The starting design was a nanobody of 117 residues, modelled against an iron transporter protein from Campylobacterales.

Target sequence: MVTLADLKAGESVKIINVKADKDLKQRLGSFGVRKNSIVKVVNHSIAKSTIEIEVATTKIALRAQEAKEIEVEAL

Starting nanobody: EVQLVESGGGLVQTGGSLRLSCTASGSISNVKFMGWYRQVPGTQYELVAGILSRGRLFYEDSVKGRFTISRDNAKNTLYLQMNSLKPEDTGMYYCAGDFPGLPSISWGQGTQVTVSS

Predicted complex (target, then binder):
Amino acid sequence: MVTLADLKAGESVKIINVKADKDLKQRLGSFGVRKNSIVKVVNHSIAKSTIEIEVATTKIALRAQEAKEIEVEAL
Amino acid sequence: EVQLVESGGGLVQTGGSLRLSCTASGSISNVKFMGWYRQVPGTQYELVAGILSRGRLFYEDSVKGRFTISRDNAKNTLYLQMNSLKPEDTGMYYCAGDFPGLPSISWGQGTQVTVSS
């Protein structure tokens, strides 16, 4: 299973499942990160364990452990 | 950078039809993704329809069977045929595309669609 945490900067994918707990899932949903959303990885910092993504017009940063909870598929 | 310009919006009665066009300033033949989003005031952007890799199509559940996305690569234009329109389809419609070599998804400025009851 491929997750957001497995992606490199410049990659775009479709979200197929958000496995996060209720609170994180609700927060992600408020930014538009939900099933069938298209996201583009803007930056992936291994050293900081963070992934910055673009969803619609919004850029958000996720911790790598949060991104592991978001299953994706290639476009 | 690639500029996207939407057109075709307007005021229409329930049950009516509109055809949106989105013309790109560059080639759309190699886009990773191109699609239509809408924003209803007070809500977030919602992906309505998209053309994905290998021509795979995506439609949001509420528009399946009513909307048809298509493109004309020779004209660098993406289309959205909207039939059987409902008041809940009212919103600002944006064209968006993920063009190779660009750091961010490209967005148009939007075209207003208003469906009266």
């Amino acid at each position: 299973m491929v997750t957001l945490a497995d992606l490199k900067a410049g990659e775009s994918v479709k979200i197929i499942n958000v496995k996060a707990d209720k609170d994180l899932k609700q927060r992600l949903g408020s930014f538009g990160v939900r099933k069938n959303s298209i996201v583009k990885v803007v930056n992936h910092s291994i050293a900081k364990s963070t992934i910055e993504i673009e969803v619609a017009t919004t850029k958000i940063a996720l911790r790598a452990q949060e991104a592991k909870e978001i299953e994706v598929e290639a476009l | 950078e690639v500029q996207l310009v939407e057109s075709g919006g307007g005021l229409v009665q329930t049950g009516g039809s509109l055809r949106l066009s989105c013309t790109a300033s560059g080639s759309i033949s190699n886009v990773k993704f191109m699609g239509w989003y809408r924003q209803v005031p007070g809500t977030q952007y919602e992906l309505v329809a998209g053309i994905l890799s290998r021509g795979r199509l995506f439609y949001e559940d509420s528009v399946k069977g009513r909307f048809t996305i298509s493109r004309d690569n020779a004209k660098n234009t993406l289309y959205l045929q909207m039939n059987s329109l409902k008041p809940e389809d009212t919103g600002m419609y944006y064209c968006a595309g993920d063009f190779p070599g660009l750091p961010s998804i490209s967005w148009g400025q939007g075209t207003q669609v208003t469906v009266s009851s």

Residues are numbered sequentially along each chain, not by an antibody scheme. The nanobody's CDR3 lay against the target's strands, where Asp98 hydrogen-bonded to target Ser12 and formed a salt bridge with target Lys40. The backbones of binder Leu102 and Ile105 bonded to target Lys40 and Glu54, respectively. Phe33 in CDR1 rested on target Ile38, and CDR2 met the target's Asn36 and C-terminal tail. Framework residues also took part, with Gln44 at target Ser30, and Tyr45 and Trp107 against target Ala56 and Thr57.

All the structures, and every gain, loss or lack of effect, were computational estimates rather than measurements.

With L102K, the nanobody was predicted to grip the target about the same. This CDR3 position bonded to target Lys40 through its backbone, which lysine could do just as leucine had. The starting design was retained.

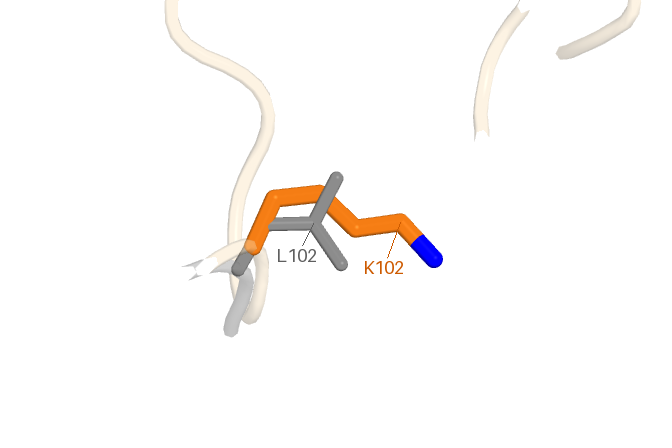
L102K is shown with the old side chain gray and the new one orange, with no target residue (blue in close-ups) near enough to draw. Throughout, dashed lines are the polar contacts of just the one model drawn; the discussion ignores those that don't recur across predictions.

D98L was predicted to impair binding severely. Leucine has neither the charge to pair with target Lys40 nor a side-chain oxygen to bond to target Ser12. Losing those interactions was the likely cause, although the variant could not be placed reliably on the target.

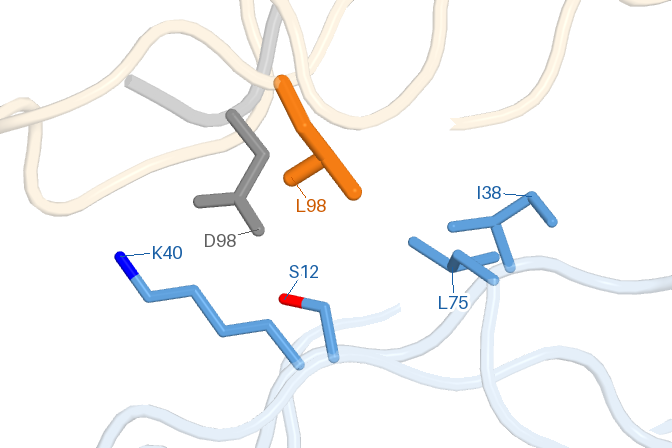
D98L is shown with target Ser12, Ile38, Lys40 and Leu75.

The variant with F33L and P103V was built from the starting design, and was computed to be the weaker binder. Binder Phe33 had covered target Ile38, while Pro103 in CDR3 only grazed target Lys40. No dependable pose emerged. A smaller hydrophobic contact or a loop loosened by the loss of proline could each have been responsible.

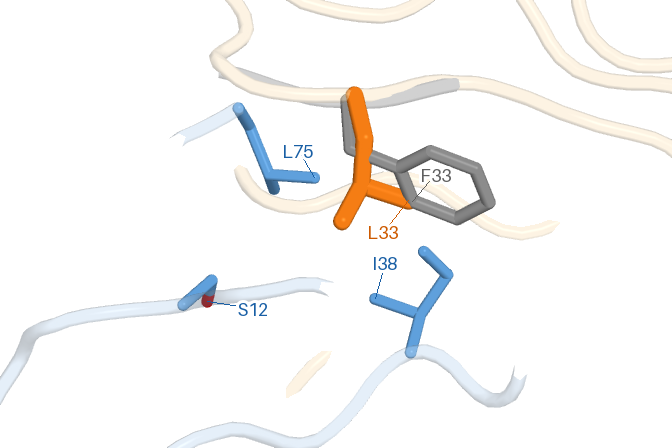
F33L is shown with target Ser12, Ile38 and Leu75.

With F33V and D98S, the predicted grip was far worse. The pair removed both the ring on target Ile38 and the charge facing target Lys40, and the binding pose became uncertain. This agreed with the earlier loss of Asp98, but the two changes could not be weighed separately.

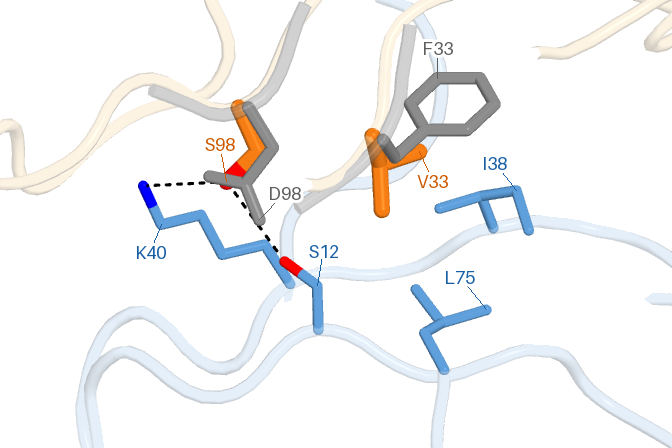
D98S and F33V are shown with target Ser12, Ile38, Lys40 and Leu75.

I105F was predicted to improve binding. Isoleucine at this CDR3 position had leaned on target Lys40, whereas phenylalanine spread across target Ile38, Val39, Lys40 and Glu54 and kept the backbone bond to Glu54. A broad ring can cover the nonpolar stems of charged side chains as well as hydrophobic residues. That apparently outweighed the loss of packing by binder Leu47 and Asp98, and of the bond from Trp107 to the backbone of target Ala56. This became the best design so far.

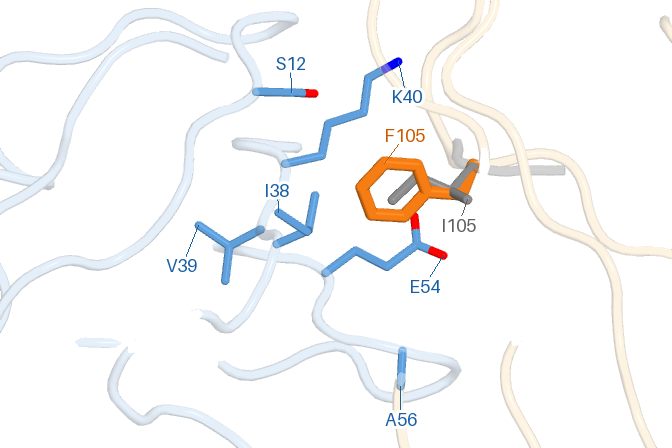
I105F is shown with target Ile38, Val39, Lys40 and Glu54.

The variant with S104R and F105L, built from that design, was predicted to be the weaker binder. Arg104 in CDR3 gained a salt bridge to target Glu54, which serine had scarcely reached, but came close to the like charge of target Lys59. Leu105 kept only Glu54 of the ring's target partners, although binder Leu47 returned to target Ile38. Repulsion, lost packing or both may have cost more than the bridge supplied.

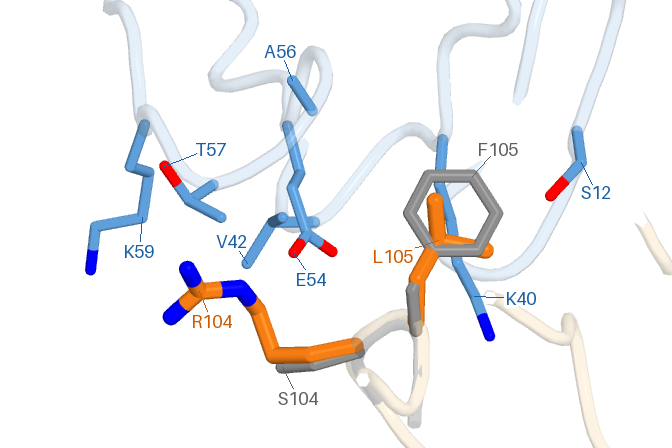
F105L and S104R are shown with target Lys40, Val42, Glu54 and Lys59.

With S53A and S104F, the nanobody was modelled as gripping better. Ala53 in CDR2 gave up serine's hydrogen bond to the backbone of target Leu75. Phe104 settled against target Val42 and Lys59, turning a marginal contact into real packing without adding charge. That seemed the likelier source of the gain, though neither change was tested alone. Both were carried forward.

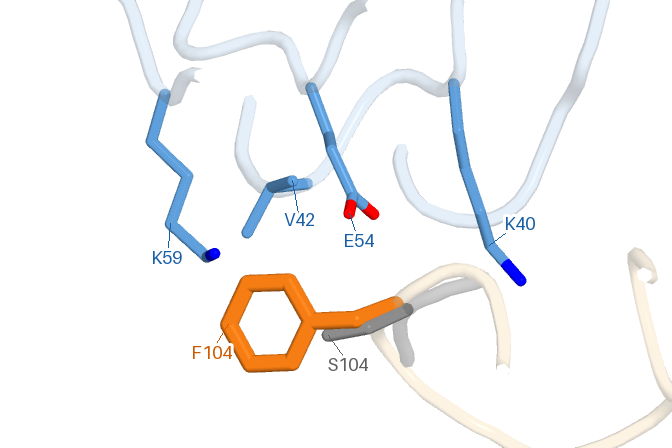
S104F is shown with target Lys40, Val42, Glu54 and Lys59.

R54Y and F58Q, both in CDR2, were expected to strengthen binding. Phe58 had simply rested against target Asn36, whereas the amide of Gln58 hydrogen-bonded to that residue's backbone and to target Lys14, a plausible match for a polar patch. Position 54 made no lasting target contact as either residue, but an indirect contribution could not be excluded. Both changes joined the best design so far.

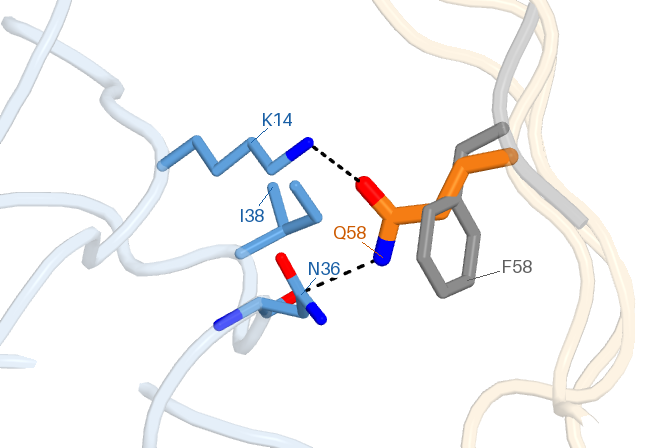
F58Q is shown with target Lys14, Asn36 and Ile38.

The variant with R56L and Q58D was built on this new base and was predicted to be much the weaker binder. Arg56 in CDR2 had been bonding to the backbone of target Leu75, and leucine found no steady partner. Asp58 formed a salt bridge with target Lys14 but lost the bond to target Asn36. The new charge pair apparently could not replace the bonds to the target's backbone.

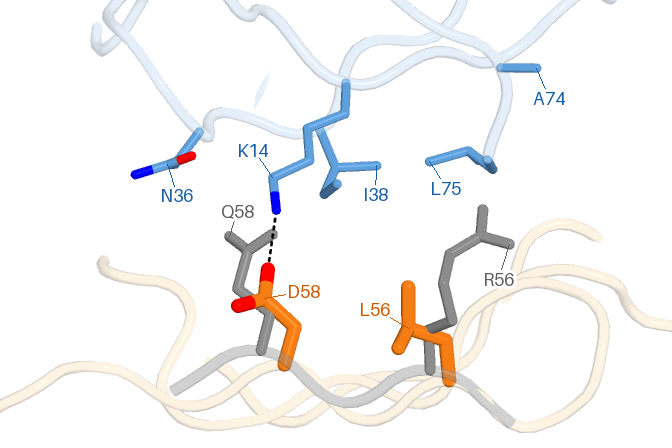
Q58D and R56L are shown with target Lys14, Asn36, Ala74 and Leu75.

With L52F and D98Y, the computed grip was far poorer, and the nanobody had no well-defined placement. Leu52 in CDR2 had sat against target Leu75, where a ring might crowd. Tyrosine at 98 added bulk and removed the charge paired with target Lys40, which may have been damaging enough by itself.

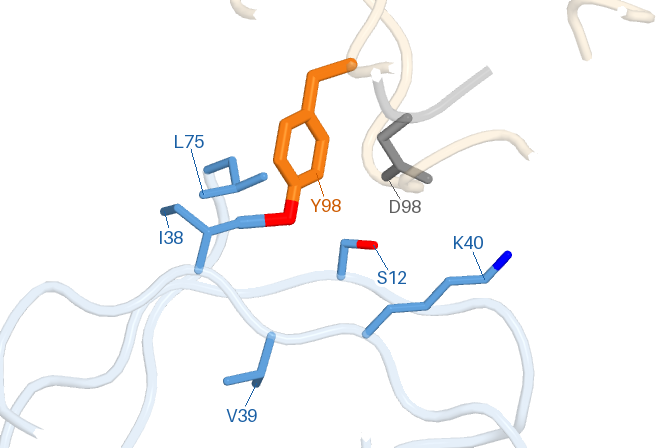
D98Y is shown with target Ser12, Ile38, Val39, Lys40 and Leu75.

L102I was computed to weaken binding. The backbone bond to target Lys40 survived, so the contacts did not explain the result. Isoleucine branches nearer the backbone than leucine or the tolerated lysine, and might have suited the shape of the loop less well.

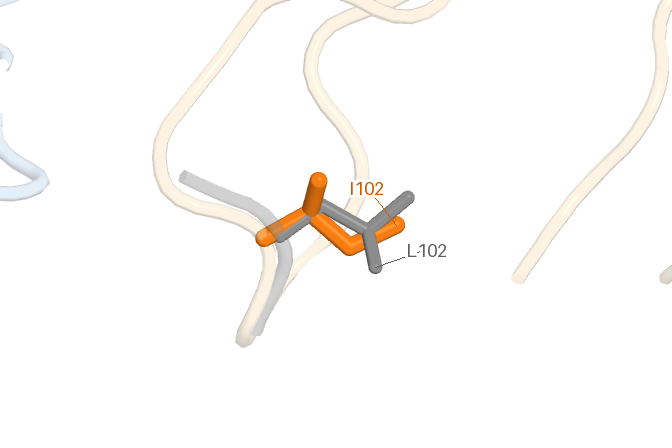
L102I is shown with no target residue near enough to draw.

The variant with F99E and F105A, made from the best design so far, was expected to bind far more weakly. Phe99 in CDR3 had only brushed target Lys40, but Phe105 had covered target Val39, Lys40 and Glu54, a surface too wide for alanine. With two rings gone and no trustworthy pose, the share of each change stayed unknown.

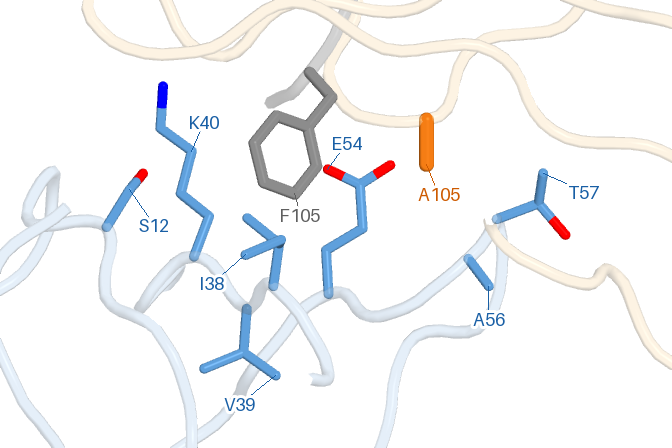
F105A, laid onto the earlier design's pose, is shown with target Val39, Lys40 and Glu54.

With F105H, the nanobody was predicted to hold the target less well. Histidine stayed against target Lys40, kept the backbone bond to target Glu54 and added a hydrogen bond to target Ser12, but stopped packing against Val39 and Glu54. Binder Trp107 lost its bond to that glutamate, while Phe104 gained contact with it. A smaller, more polar ring seemed a poorer fit here.

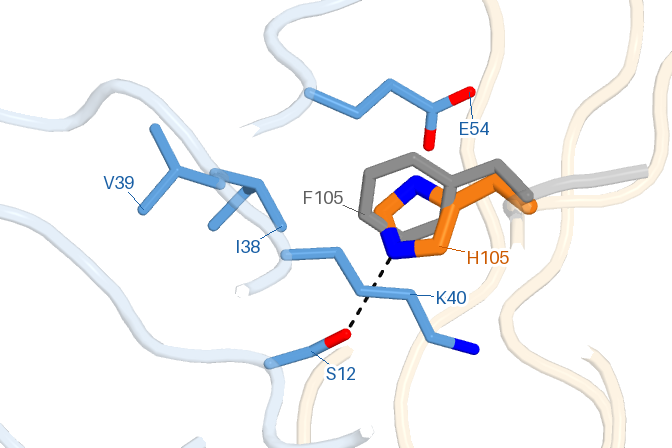
F105H is shown with target Ser12, Val39, Lys40 and Glu54.

A53V and F105R together were predicted to impair binding greatly. Val53 made fuller contact with target Leu75 than alanine had. Arg105 bonded to the backbone of target Ile38 and stayed on Glu54, but no longer covered Val39 or Lys40. Binder Asp98 also lost its salt bridge to target Lys40, perhaps because the added positive charge disturbed the pair.

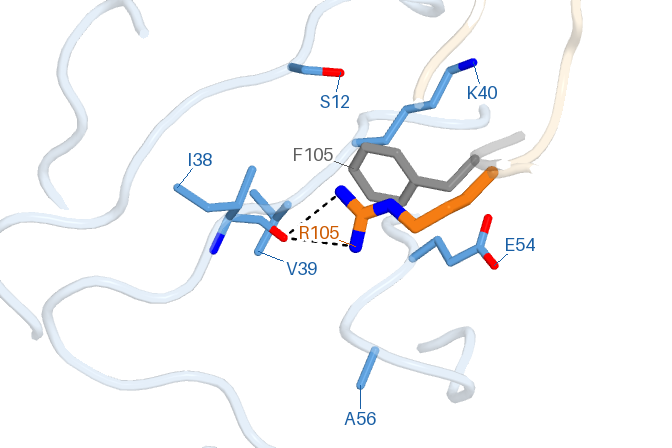
F105R is shown with target Ile38, Val39, Lys40 and Glu54.

The Q58Y variant was modelled as a weaker binder than the best design so far. Tyrosine lay against target Asn36 as the original phenylalanine had, without glutamine's bonds to target Lys14 and the Asn36 backbone. This single change supported the idea that the patch rewards hydrogen bonding over aromatic packing.

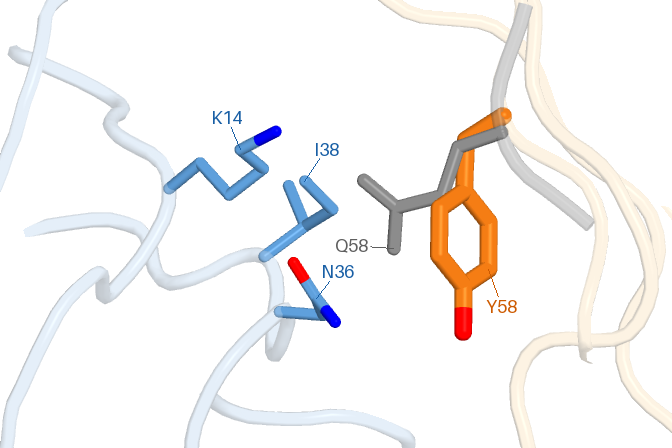
Q58Y is shown with target Lys14, Asn36 and Ile38.

With F105L alone, the predicted grip was worse. Leucine kept its packing and backbone bond at target Glu54 but let go of Val39 and Lys40. Binder Phe104 picked up contact with the same glutamate, without making up the difference. Being hydrophobic was apparently not enough without the breadth of the ring.

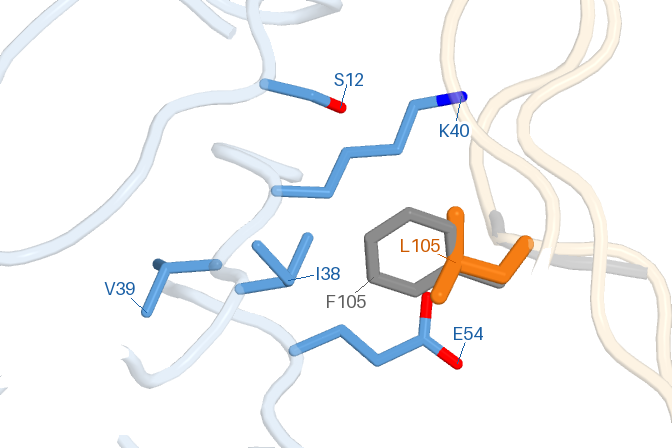
F105L is shown with target Val39, Lys40 and Glu54.

D98Y with F104V was expected to cause a large loss of binding. The changes removed the aspartate that held target Ser12 and Lys40 and shortened the side chain over target Val42 and Lys59. No reliable pose showed what replaced those contacts, but the result matched the other designs lacking Asp98.

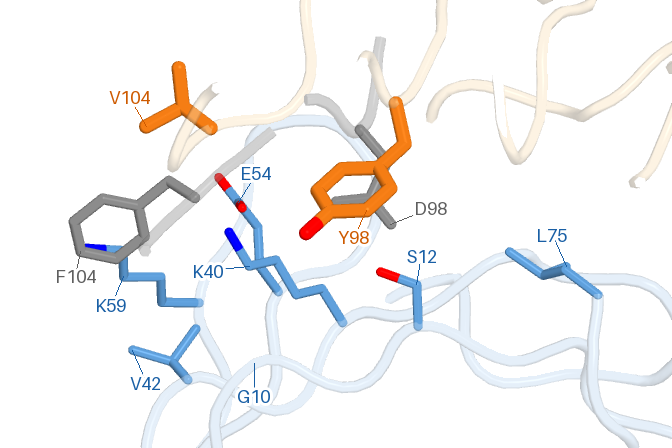
D98Y and F104V are shown with target Ser12, Lys40, Val42 and Lys59.

The variant with A53S and F104D came from the best design so far and was computed to bind more weakly. Ser53 regained its bond to the backbone of target Leu75. Asp104 traded the ring's packing for a salt bridge with target Lys59, but sat near the negative target Glu54, and binder Gln44 lost a bond to target Arg34. As with arginine earlier, a charge at 104 seemed to attract one neighbour while repelling the other.

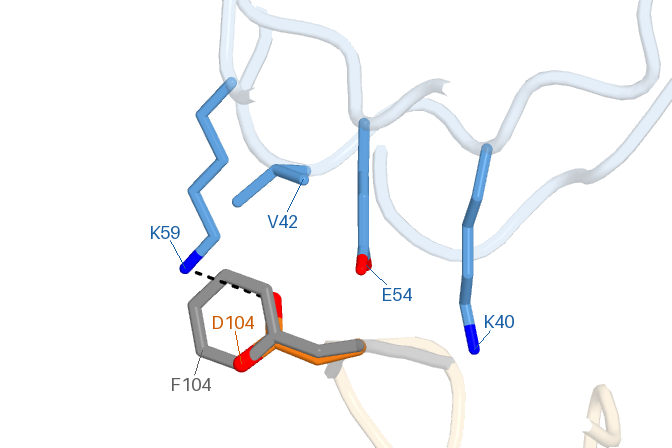
F104D is shown with target Lys40, Val42, Glu54 and Lys59.

With F105I, a return to the starting residue, the nanobody was expected to grip less well. Isoleucine touched target Lys40 and Glu54 and kept the backbone bond, but missed Val39. Extra packing by binder Asp98 and Phe104 did not appear to compensate.

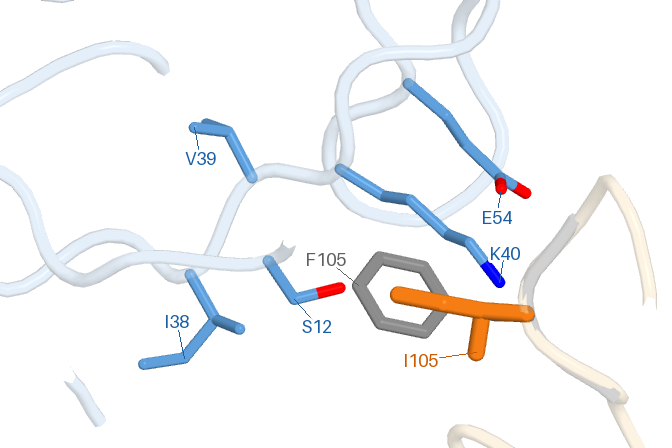
F105I is shown with target Val39, Lys40 and Glu54.

The best design overall carried S53A, R54Y, F58Q, S104F and I105F. It was predicted to bind far better than the starting nanobody, with moderate confidence in the modelled interface.

Final nanobody: EVQLVESGGGLVQTGGSLRLSCTASGSISNVKFMGWYRQVPGTQYELVAGILAYGRLQYEDSVKGRFTISRDNAKNTLYLQMNSLKPEDTGMYYCAGDFPGLPFFSWGQGTQVTVSS

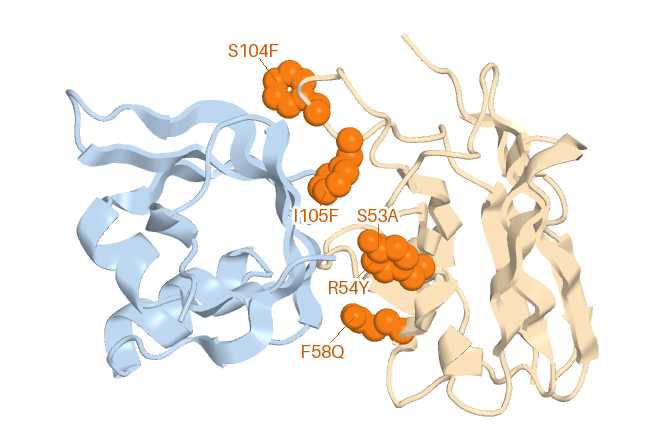
The final complex is shown with the target pale blue, the binder pale orange and the side chains that differ from the start as orange spheres.

The predictions favored a binder anchored on the target's strands through CDR3. Asp98 supplied a short acidic side chain for target Ser12 and Lys40, and every design that replaced it fared far worse. Position 105 did best with phenylalanine, the only residue seen there to cover target Val39 along with Lys40 and Glu54. Phenylalanine also appeared to suit position 104, over target Val42 and Lys59, though that evidence came from paired changes. In CDR2, the neutral, polar Gln58 matched target Lys14 and the Asn36 backbone.

Around this core, the favored design kept Phe33 on target Ile38, Leu52 and Arg56 at target Leu75, and the framework contacts of Tyr37, Gln44, Tyr45 and Trp107, none of them tested individually. The predictions argued against smaller or more polar residues at 105, an aromatic ring at 58, isoleucine at 102 and, more tentatively, either charge at 104. A new salt bridge or hydrogen bond was generally a poor trade when it cost the aromatic packing of CDR3.